Mutating an antibody Fv against the S4 domain of tyrosine–tRNA ligase

The target was the S4 RNA-binding domain of Gluconobacter oxydans tyrosine–tRNA ligase.

Target sequence: LPAFRVFQEAGLAASGGEARRLIRGGGGRVNDVVVSDENQTFTLDDLRDGVLKVSYGKKKHILLRPV

Starting Fv, numbered sequentially along each chain: VH: QVQLPESGPRLVKPSETLSLTCSVSGESISNGFYAWTWIRQHPGKGLEWIGNINYKGTTKYSPSLKTRLTISIDTSKNQFYLRLNSATAADTAVYYCARQVNYELEIGLIIRYIDVWGQGTTVTVSS VL: DIVMTQSPLSLPVTPGEPASISCRSSQSLLQSGGKSNLDWYLQKPGQSPQLLIYLVSFRASGVPDRFSGSGSGTYFTLKISRVEAEDVGVYYCMQGTKSPFTFGQGTKVEIK

A model of the two together, with the target as the first chain:
């Protein structure tokens, strides 16, 4: 599950291209860490308290949970 | 990059068990953001979802097949499996394994779609 | 079970013309937050299905922008703004909202 797809699906970017640009520009965070590679993938090891926190800027975030 | 080859016997006799293996390459099957899925397509017909399994072994089955169907997973081999007991000619189809994105966003919103398909394997149930 | 009904089932097209395929569900696919697990797949002749559109309107990687999806609730549309010869095949909608997950019957798009 690559980072750019996660940001798009979470509604933090309107398209895959916008998501890639957001990540390359340093505007996106996962678990409060800046993501620099738009193709970075996430697994269960990335969960904190059972969730993956995805953020745009400092004020918007979404929590993703495996089901 | 991610590939999902199907394997197993291509000819199954009636009343016997149809058994298929999906070997996942290019990523770990233990990824919790996916459900591992079987789909079939009868000759000249559309697509039918059979069922899926997640990394914990939790399954969902099509009600029409549930009594004959077992889907299982072996994370150490990076494989998942289809067993369909008491096969009949009606089970003749192309069988696909597939990767289904499957996770919850905030407030009970489920993201679910199939993003990778195997190449398919034809299984014929005949004497 | 949620029944998915596609229309038309056969769609002959001339290259360069627009095409439109509809998909109707027997129950609403709307979730909280306004998203619906409604996807479109293309199965080109002799190939496995491939994802075109997911979550109603999101194009999968590598899918040209001539493909677009729209809709809400129980009625959804796939549009091809200018059909190309490579677009032939069978298009399926699928709902991923309620198990068992179900496909439409398919729409065969072919050059006339």
């Amino acid at each position: 599950l690559p980072a750019f797809r996660v940001f798009q699906e979470a509604g933090l970017a309107a398209s895959g291209g916008e998501a890639r640009r957001l990540i390359r520009g340093g505007g996106g965070r996962v678990n409060d860490v800046v993501v620099s590679d738009e193709n970075q993938t996430f697994t269960l090891d990335d969960l904190r308290d059972g969730v993956l926190k995805v953020s745009y800027g400092k004020k918007k975030h979404i929590l993703l949970r495996p089901v | 990059q991610v590939q999902l080859p199907e394997s197993g016997p291509r000819l199954v006799k009636p009343s016997e068990t149809l058994s298929l293996t999906c070997s996942v390459s290019g990523e770990s099957i233990s990824n919790g953001f996916y459900a591992w899925t079987w789909i079939r397509q009868h000759p000249g017909k559309g697509l039918e979802w059979i069922g899926n399994i997640n990394y914990k072994g939790t399954t969902k089955y099509s009600p029409s097949l549930k009594t004959r169907l077992t889907i299982s997973i072996d994370t150490s081999k990076n494989q998942f499996y289809l067993r369909l007991n008491s096969a009949t000619a009606a089970d003749t189809a192309v069988y696909y394994c597939a990767r289904q994105v499957n996770y919850e966003l905030e407030i009970g919103l489920i993201i679910r779609y199939i993003d990778v398909w195997g190449q398919g394997t034809t299984v014929t149930v005949s004497s | 079970d949620i029944v998915m009904t596609q229309s038309p089932l056969s769609l002959p097209v001339t290259p360069g013309e627009p095409a439109s395929i509809s998909c109707r569900s027997s129950q609403s696919l709307l979730q909280s937050g306004g998203k619906s697990n409604l996807d479109w797949y293309l199965q080109k002749p002799g190939q496995s299905p491939q994802l075109l559109i997911y979550l109603v309107s999101f194009r999968a990687s590598g899918v040209p922008d001539r493909f677009s999806g729209s809709g809400s609730g129980t009625y959804f549309t796939l549009k091809i703004s200018r059909v190309e010869a490579e677009d032939v095949g069978v298009y399926y909608c699928m709902q991923g909202t309620k198990s068992p997950f179900t496909f439409g019957q398919g729409t065969k798009v072919e050059i006339k």

All structures and outcomes here came from comparing computed models of the complex, and none was measured.

The first trial, heavy-chain Y103F, was predicted to be harmful. Tyr103 had rested against target Leu1 and Leu64 while hydrogen-bonding to target Glu9. Phenylalanine kept both leucine contacts but could not make the bond, suggesting that the hydroxyl mattered.

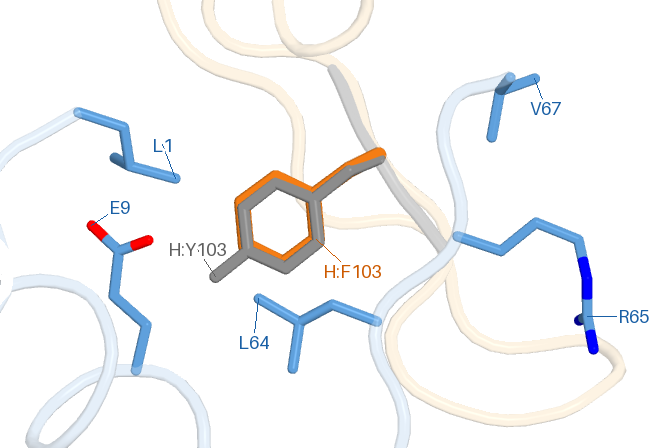
Heavy-chain Y103F near target Leu1, Glu9 and Leu64, with the old side chain gray, the new one orange and target residues blue. Each close-up shows one of several predicted models, with close polar atoms joined by dashes; a bond that most other predictions lack is treated as absent in the text.

Heavy-chain F33M came out behind in the prediction. Phe33 had packed against target Leu1, Leu52 and Pro66, whereas methionine only grazed Leu1, Leu52 and Leu64. A flexible chain probably filled this hydrophobic patch less well than a ring. Heavy-chain Glu104 also lost its salt bridge to target Arg65.

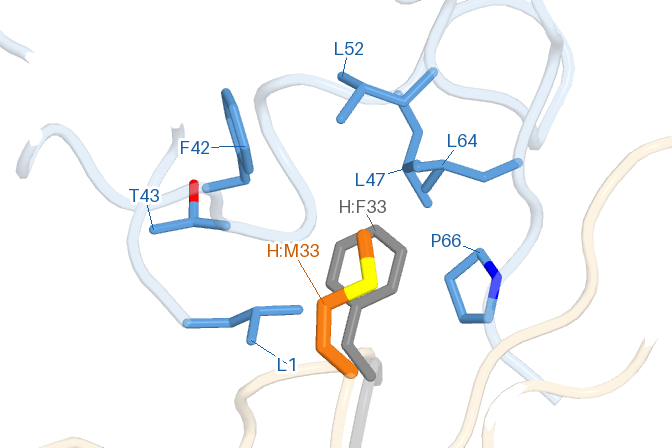
Heavy-chain F33M with target Leu1, Leu52, Leu64 and Pro66.

Heavy-chain G32V + V101R + D115G gave a predicted loss. Val32 pressed against target Leu44 and Pro66, and Arg101 reached target Leu1, but heavy-chain Tyr55 and Tyr34 lost their packing on Leu44 and Leu1, respectively. The new contacts may simply have displaced old ones, though no single mutation could be blamed.

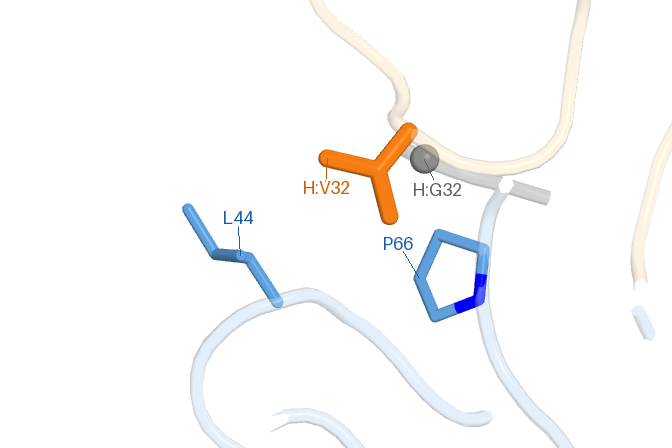
Heavy-chain G32V beside target Leu44 and Pro66.

Heavy-chain G32Y alone was predicted to be deleterious. Where glycine had hardly met the target, tyrosine covered target Thr43, Leu44, Leu47 and Pro66. However, heavy-chain Asn31 lost its hydrogen bond to the target Phe42 backbone, and heavy-chain Phe33 left Pro66. The added bulk seemed to disturb its neighbors in CDR-H1.

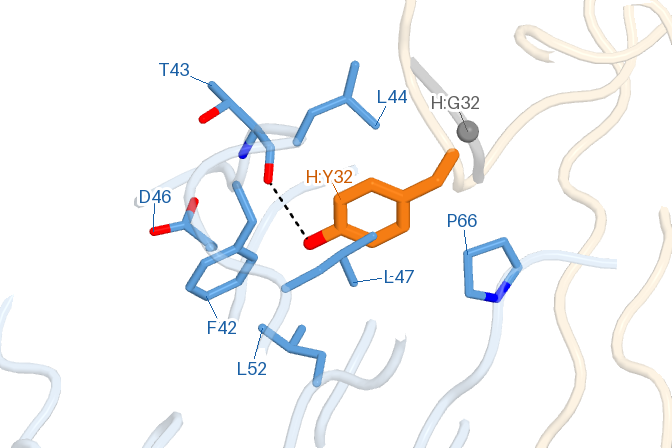
Heavy-chain G32Y with target Thr43, Leu44, Leu47 and Pro66.

Light-chain Y54F came out ahead in the prediction and became the best design so far. This framework residue gave up its hydrogen bond to target Glu9, but still packed there and now also lay against target Arg5. Heavy-chain Tyr103 and Tyr113 already bonded to Glu9, so a third donor may have been worth less than a well-seated ring.

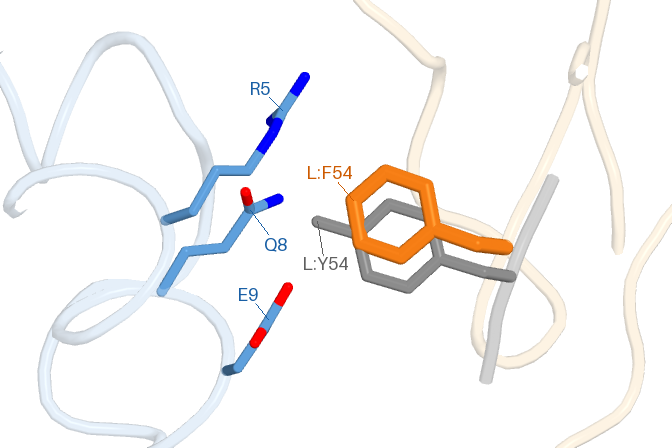
Light-chain Y54F next to target Arg5, Gln8 and Glu9.

On that background, heavy-chain N54D + Y55L + light-chain F58M brought a large predicted loss. Asp54 lacked the hydrogen bond that asparagine had made to the target Val67 backbone, plausibly because a carboxylate cannot donate one. Leu55 kept target Leu44 but lost Pro66, while Met58 touched target Glu9 as well as Gln8. Their separate effects remained unknown.

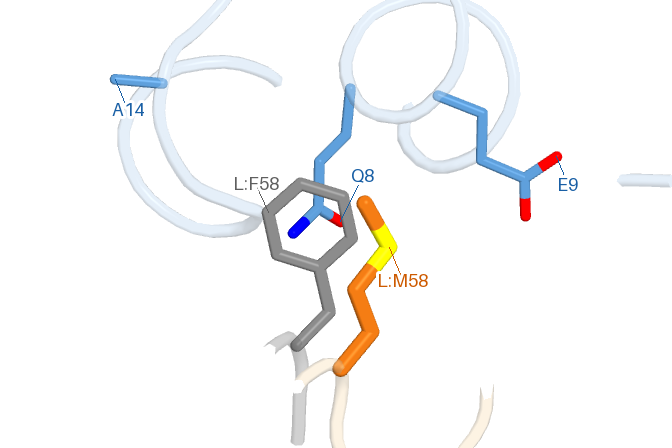
Light-chain F58M near target Gln8, Glu9 and Ala14.

Heavy-chain N31L + light-chain F58L + A60G was predicted to be harmful. Leu31 traded the hydrogen bond to target Phe42 for packing on target Thr43 and a backbone bond with Leu44, and heavy-chain Tyr34 stopped packing on target Leu1. The light-chain contacts changed little. Rearrangement of CDR-H1 was a possible cause, though it was not isolated.

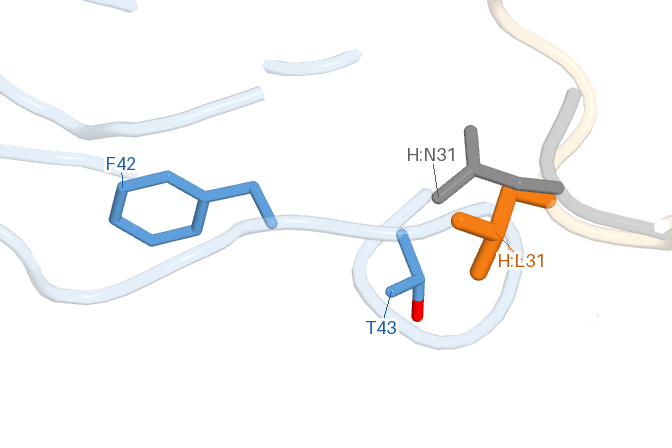
Heavy-chain N31L with target Phe42 and Thr43.

Heavy-chain K56R + L109D + light-chain K98H produced a predicted gain, and all three were carried forward. None of these positions touched the target steadily before or after. Heavy-chain Glu106 shifted its packing from target Ile62 to Leu63, and heavy-chain Glu104 lost its salt bridge to target Arg65. The contacts did not explain the gain.

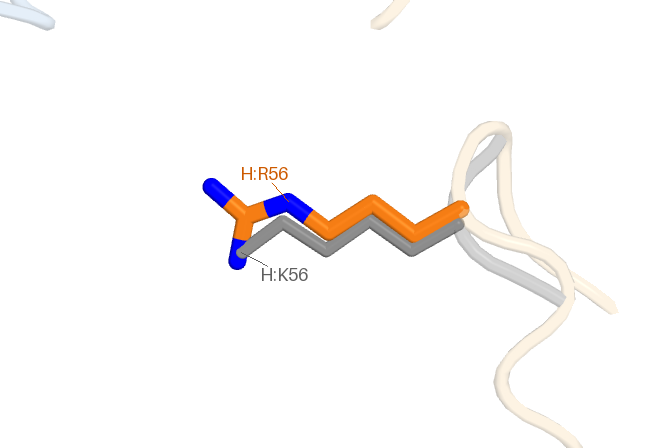
Heavy-chain K56R, with no target residue close enough to be drawn.

Light-chain S61Y fell behind the best design so far in the prediction. The small CDR-L2 serine had hydrogen-bonded to target Arg5, which tyrosine merely brushed. Its hydroxyl presumably sat too far out to replace that bond.

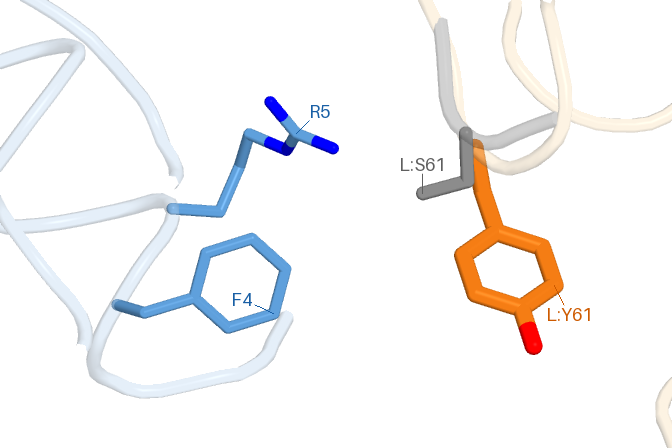
Light-chain S61Y beside target Phe4 and Arg5.

Heavy-chain G32F + L105Y + light-chain L55H was predicted to be strongly deleterious. Phe32 covered the same target residues as Tyr32 had. Tyr105 gained a hydrogen bond to the target Ala10 backbone but lost Leu64, and His55 stayed against target Glu9, which heavy-chain Ile111 left. Bulk at position 32 was a reasonable suspect, although the other mutations may have contributed.

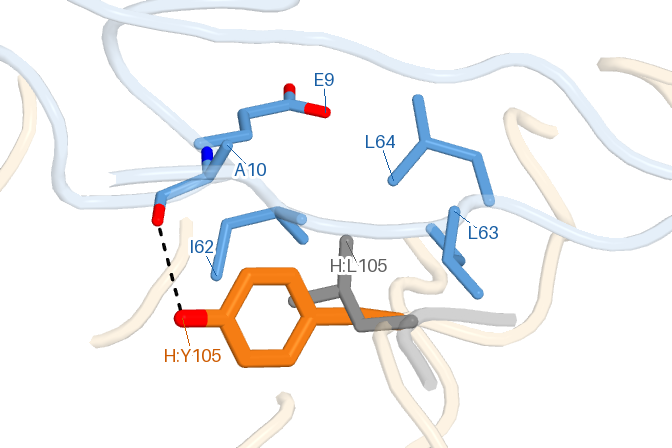
Heavy-chain L105Y with target Ala10, Ile62 and Leu64.

Light-chain F54W was a predicted loss. Tryptophan kept the packing on target Arg5 and Glu9, added Gln8 and restored a hydrogen bond to Glu9. The extra contacts did not account for the result, but both larger, hydrogen-bonding rings had now trailed phenylalanine, hinting that a compact nonpolar ring suited this helix face.

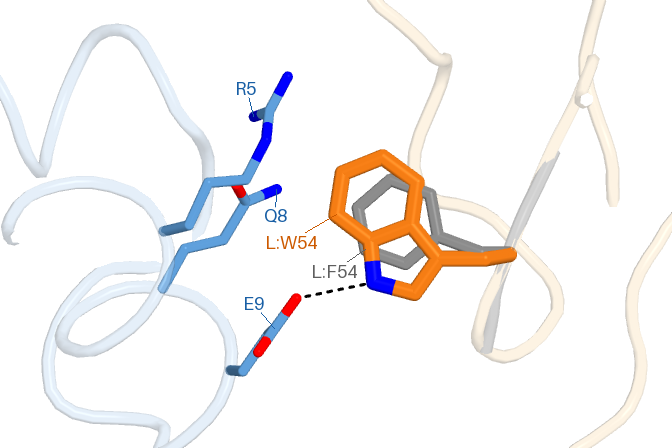
Light-chain F54W against target Arg5, Gln8 and Glu9.

Heavy-chain Y103D came out far behind in the prediction, and the complex could not be modelled with confidence. Aspartate removed the ring that had lain against target Leu1 and Leu64, and would probably have put a negative charge near target Glu9.

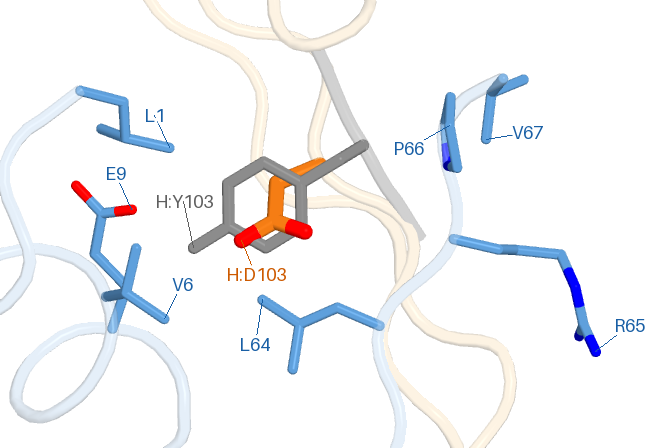
Heavy-chain Y103D, laid onto the earlier design's pose, with target Leu1, Glu9 and Leu64.

Heavy-chain L105F was predicted to be neutral and was not kept. Phenylalanine preserved leucine's contacts with target Ala10, Ile62 and Leu64 and added Glu9, while heavy-chain Ile111 lost Glu9 and the heavy-chain Glu104 salt bridge returned. This hydrophobic site apparently accepted either side chain.

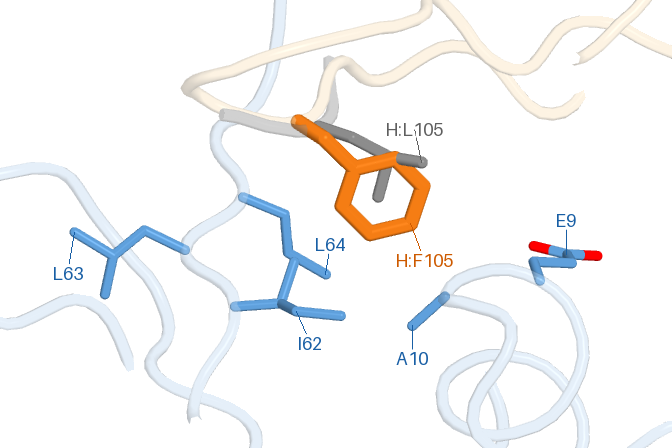
Heavy-chain L105F with target Glu9, Ala10, Ile62 and Leu64.

For heavy-chain Y103W, the predicted loss was large. Tryptophan retained tyrosine's contacts, including a hydrogen bond to target Glu9, and also reached target Ala10, but heavy-chain Leu105 came off target Leu64. The bigger ring may have crowded its CDR-H3 neighbor, so size seemed to matter here alongside the bond.

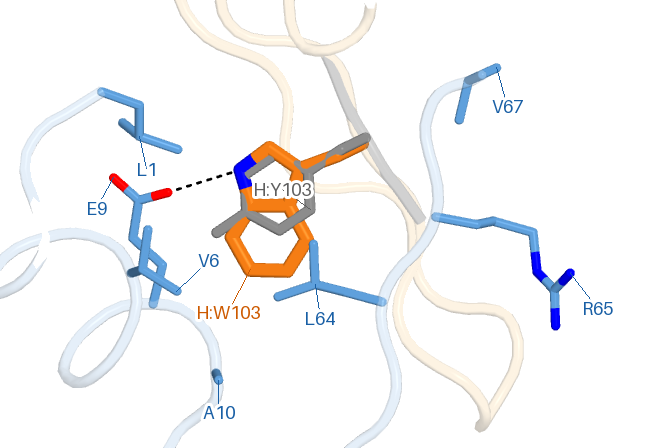
Heavy-chain Y103W near target Leu1, Glu9, Ala10 and Leu64.

Heavy-chain F33K was predicted to be very harmful, leaving no reliable model of the complex. In the best design so far, Phe33 sat against target Leu1, Phe42 and Leu52. Lysine likely sacrificed that packing and brought a charge into a nonpolar patch.

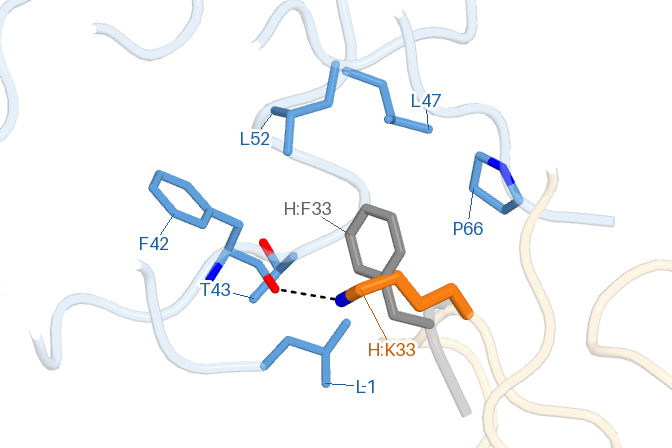
Heavy-chain F33K with target Leu1, Phe42 and Leu52.

Heavy-chain I107T was predicted to be beneficial and was kept. Isoleucine had made no steady target contact, and threonine only skimmed target Ile62. Around it, heavy-chain Glu104 regained its salt bridge to target Arg65, heavy-chain Glu106 packed on Ile62, and heavy-chain Phe33 reached target Leu64. The benefit was probably indirect, perhaps through a better-seated CDR-H3.

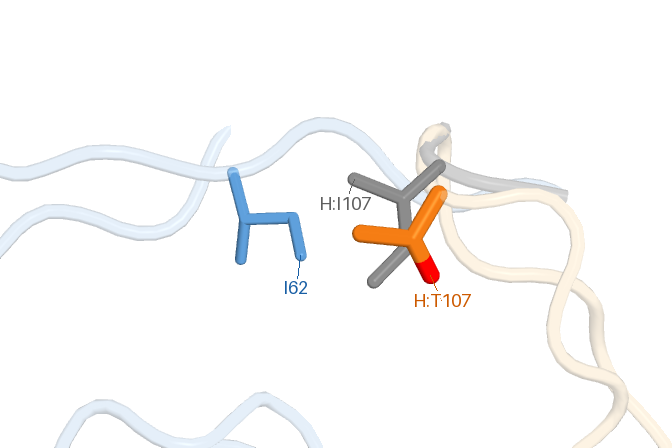
Heavy-chain I107T beside target Ile62.

That made this the best design overall, carrying heavy-chain K56R + I107T + L109D and light-chain Y54F + K98H. It came out far ahead of the start in the prediction, with a confidently modelled interface.

Final Fv: VH: QVQLPESGPRLVKPSETLSLTCSVSGESISNGFYAWTWIRQHPGKGLEWIGNINYRGTTKYSPSLKTRLTISIDTSKNQFYLRLNSATAADTAVYYCARQVNYELETGDIIRYIDVWGQGTTVTVSS VL: DIVMTQSPLSLPVTPGEPASISCRSSQSLLQSGGKSNLDWYLQKPGQSPQLLIFLVSFRASGVPDRFSGSGSGTYFTLKISRVEAEDVGVYYCMQGTHSPFTFGQGTKVEIK

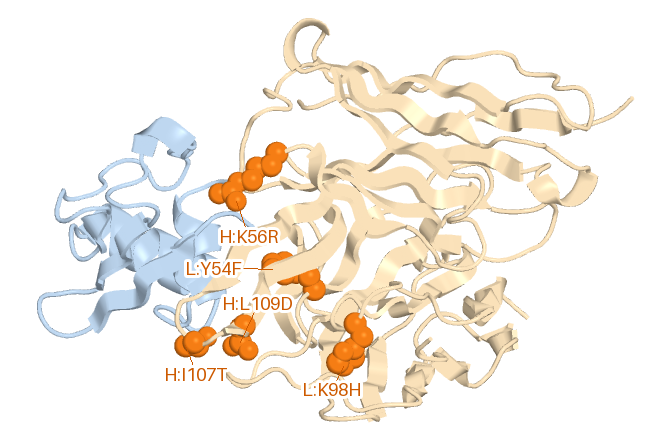
The whole final complex, with the target pale blue, the binder pale orange and side chains that differ from the start as orange spheres.

For this target, the predictions favored a CDR-H3 running along the Leu63–Arg65 strand, held by backbone hydrogen bonds from heavy-chain Glu104 and Glu106. At heavy-chain 103 they favored tyrosine, which both covered target Leu1 and Leu64 and bonded to Glu9. The nonpolar surfaces suited phenylalanine at heavy-chain 33 and leucine or phenylalanine at heavy-chain 105. On the target helix, phenylalanine did best at light-chain 54, and serine at light-chain 61 supplied a bond to Arg5. Heavy-chain Asn31 and Asn54 bonded to the target backbone and looked worth keeping, though they were only changed alongside other mutations.

The predictions disfavored charges at heavy-chain 33 and 103, bulk in place of heavy-chain Gly32, and tryptophan at heavy-chain 103 or light-chain 54. Added contacts often accompanied a predicted loss, while the gains came from removing one hydroxyl and from changing residues at or beyond the edge of the interface.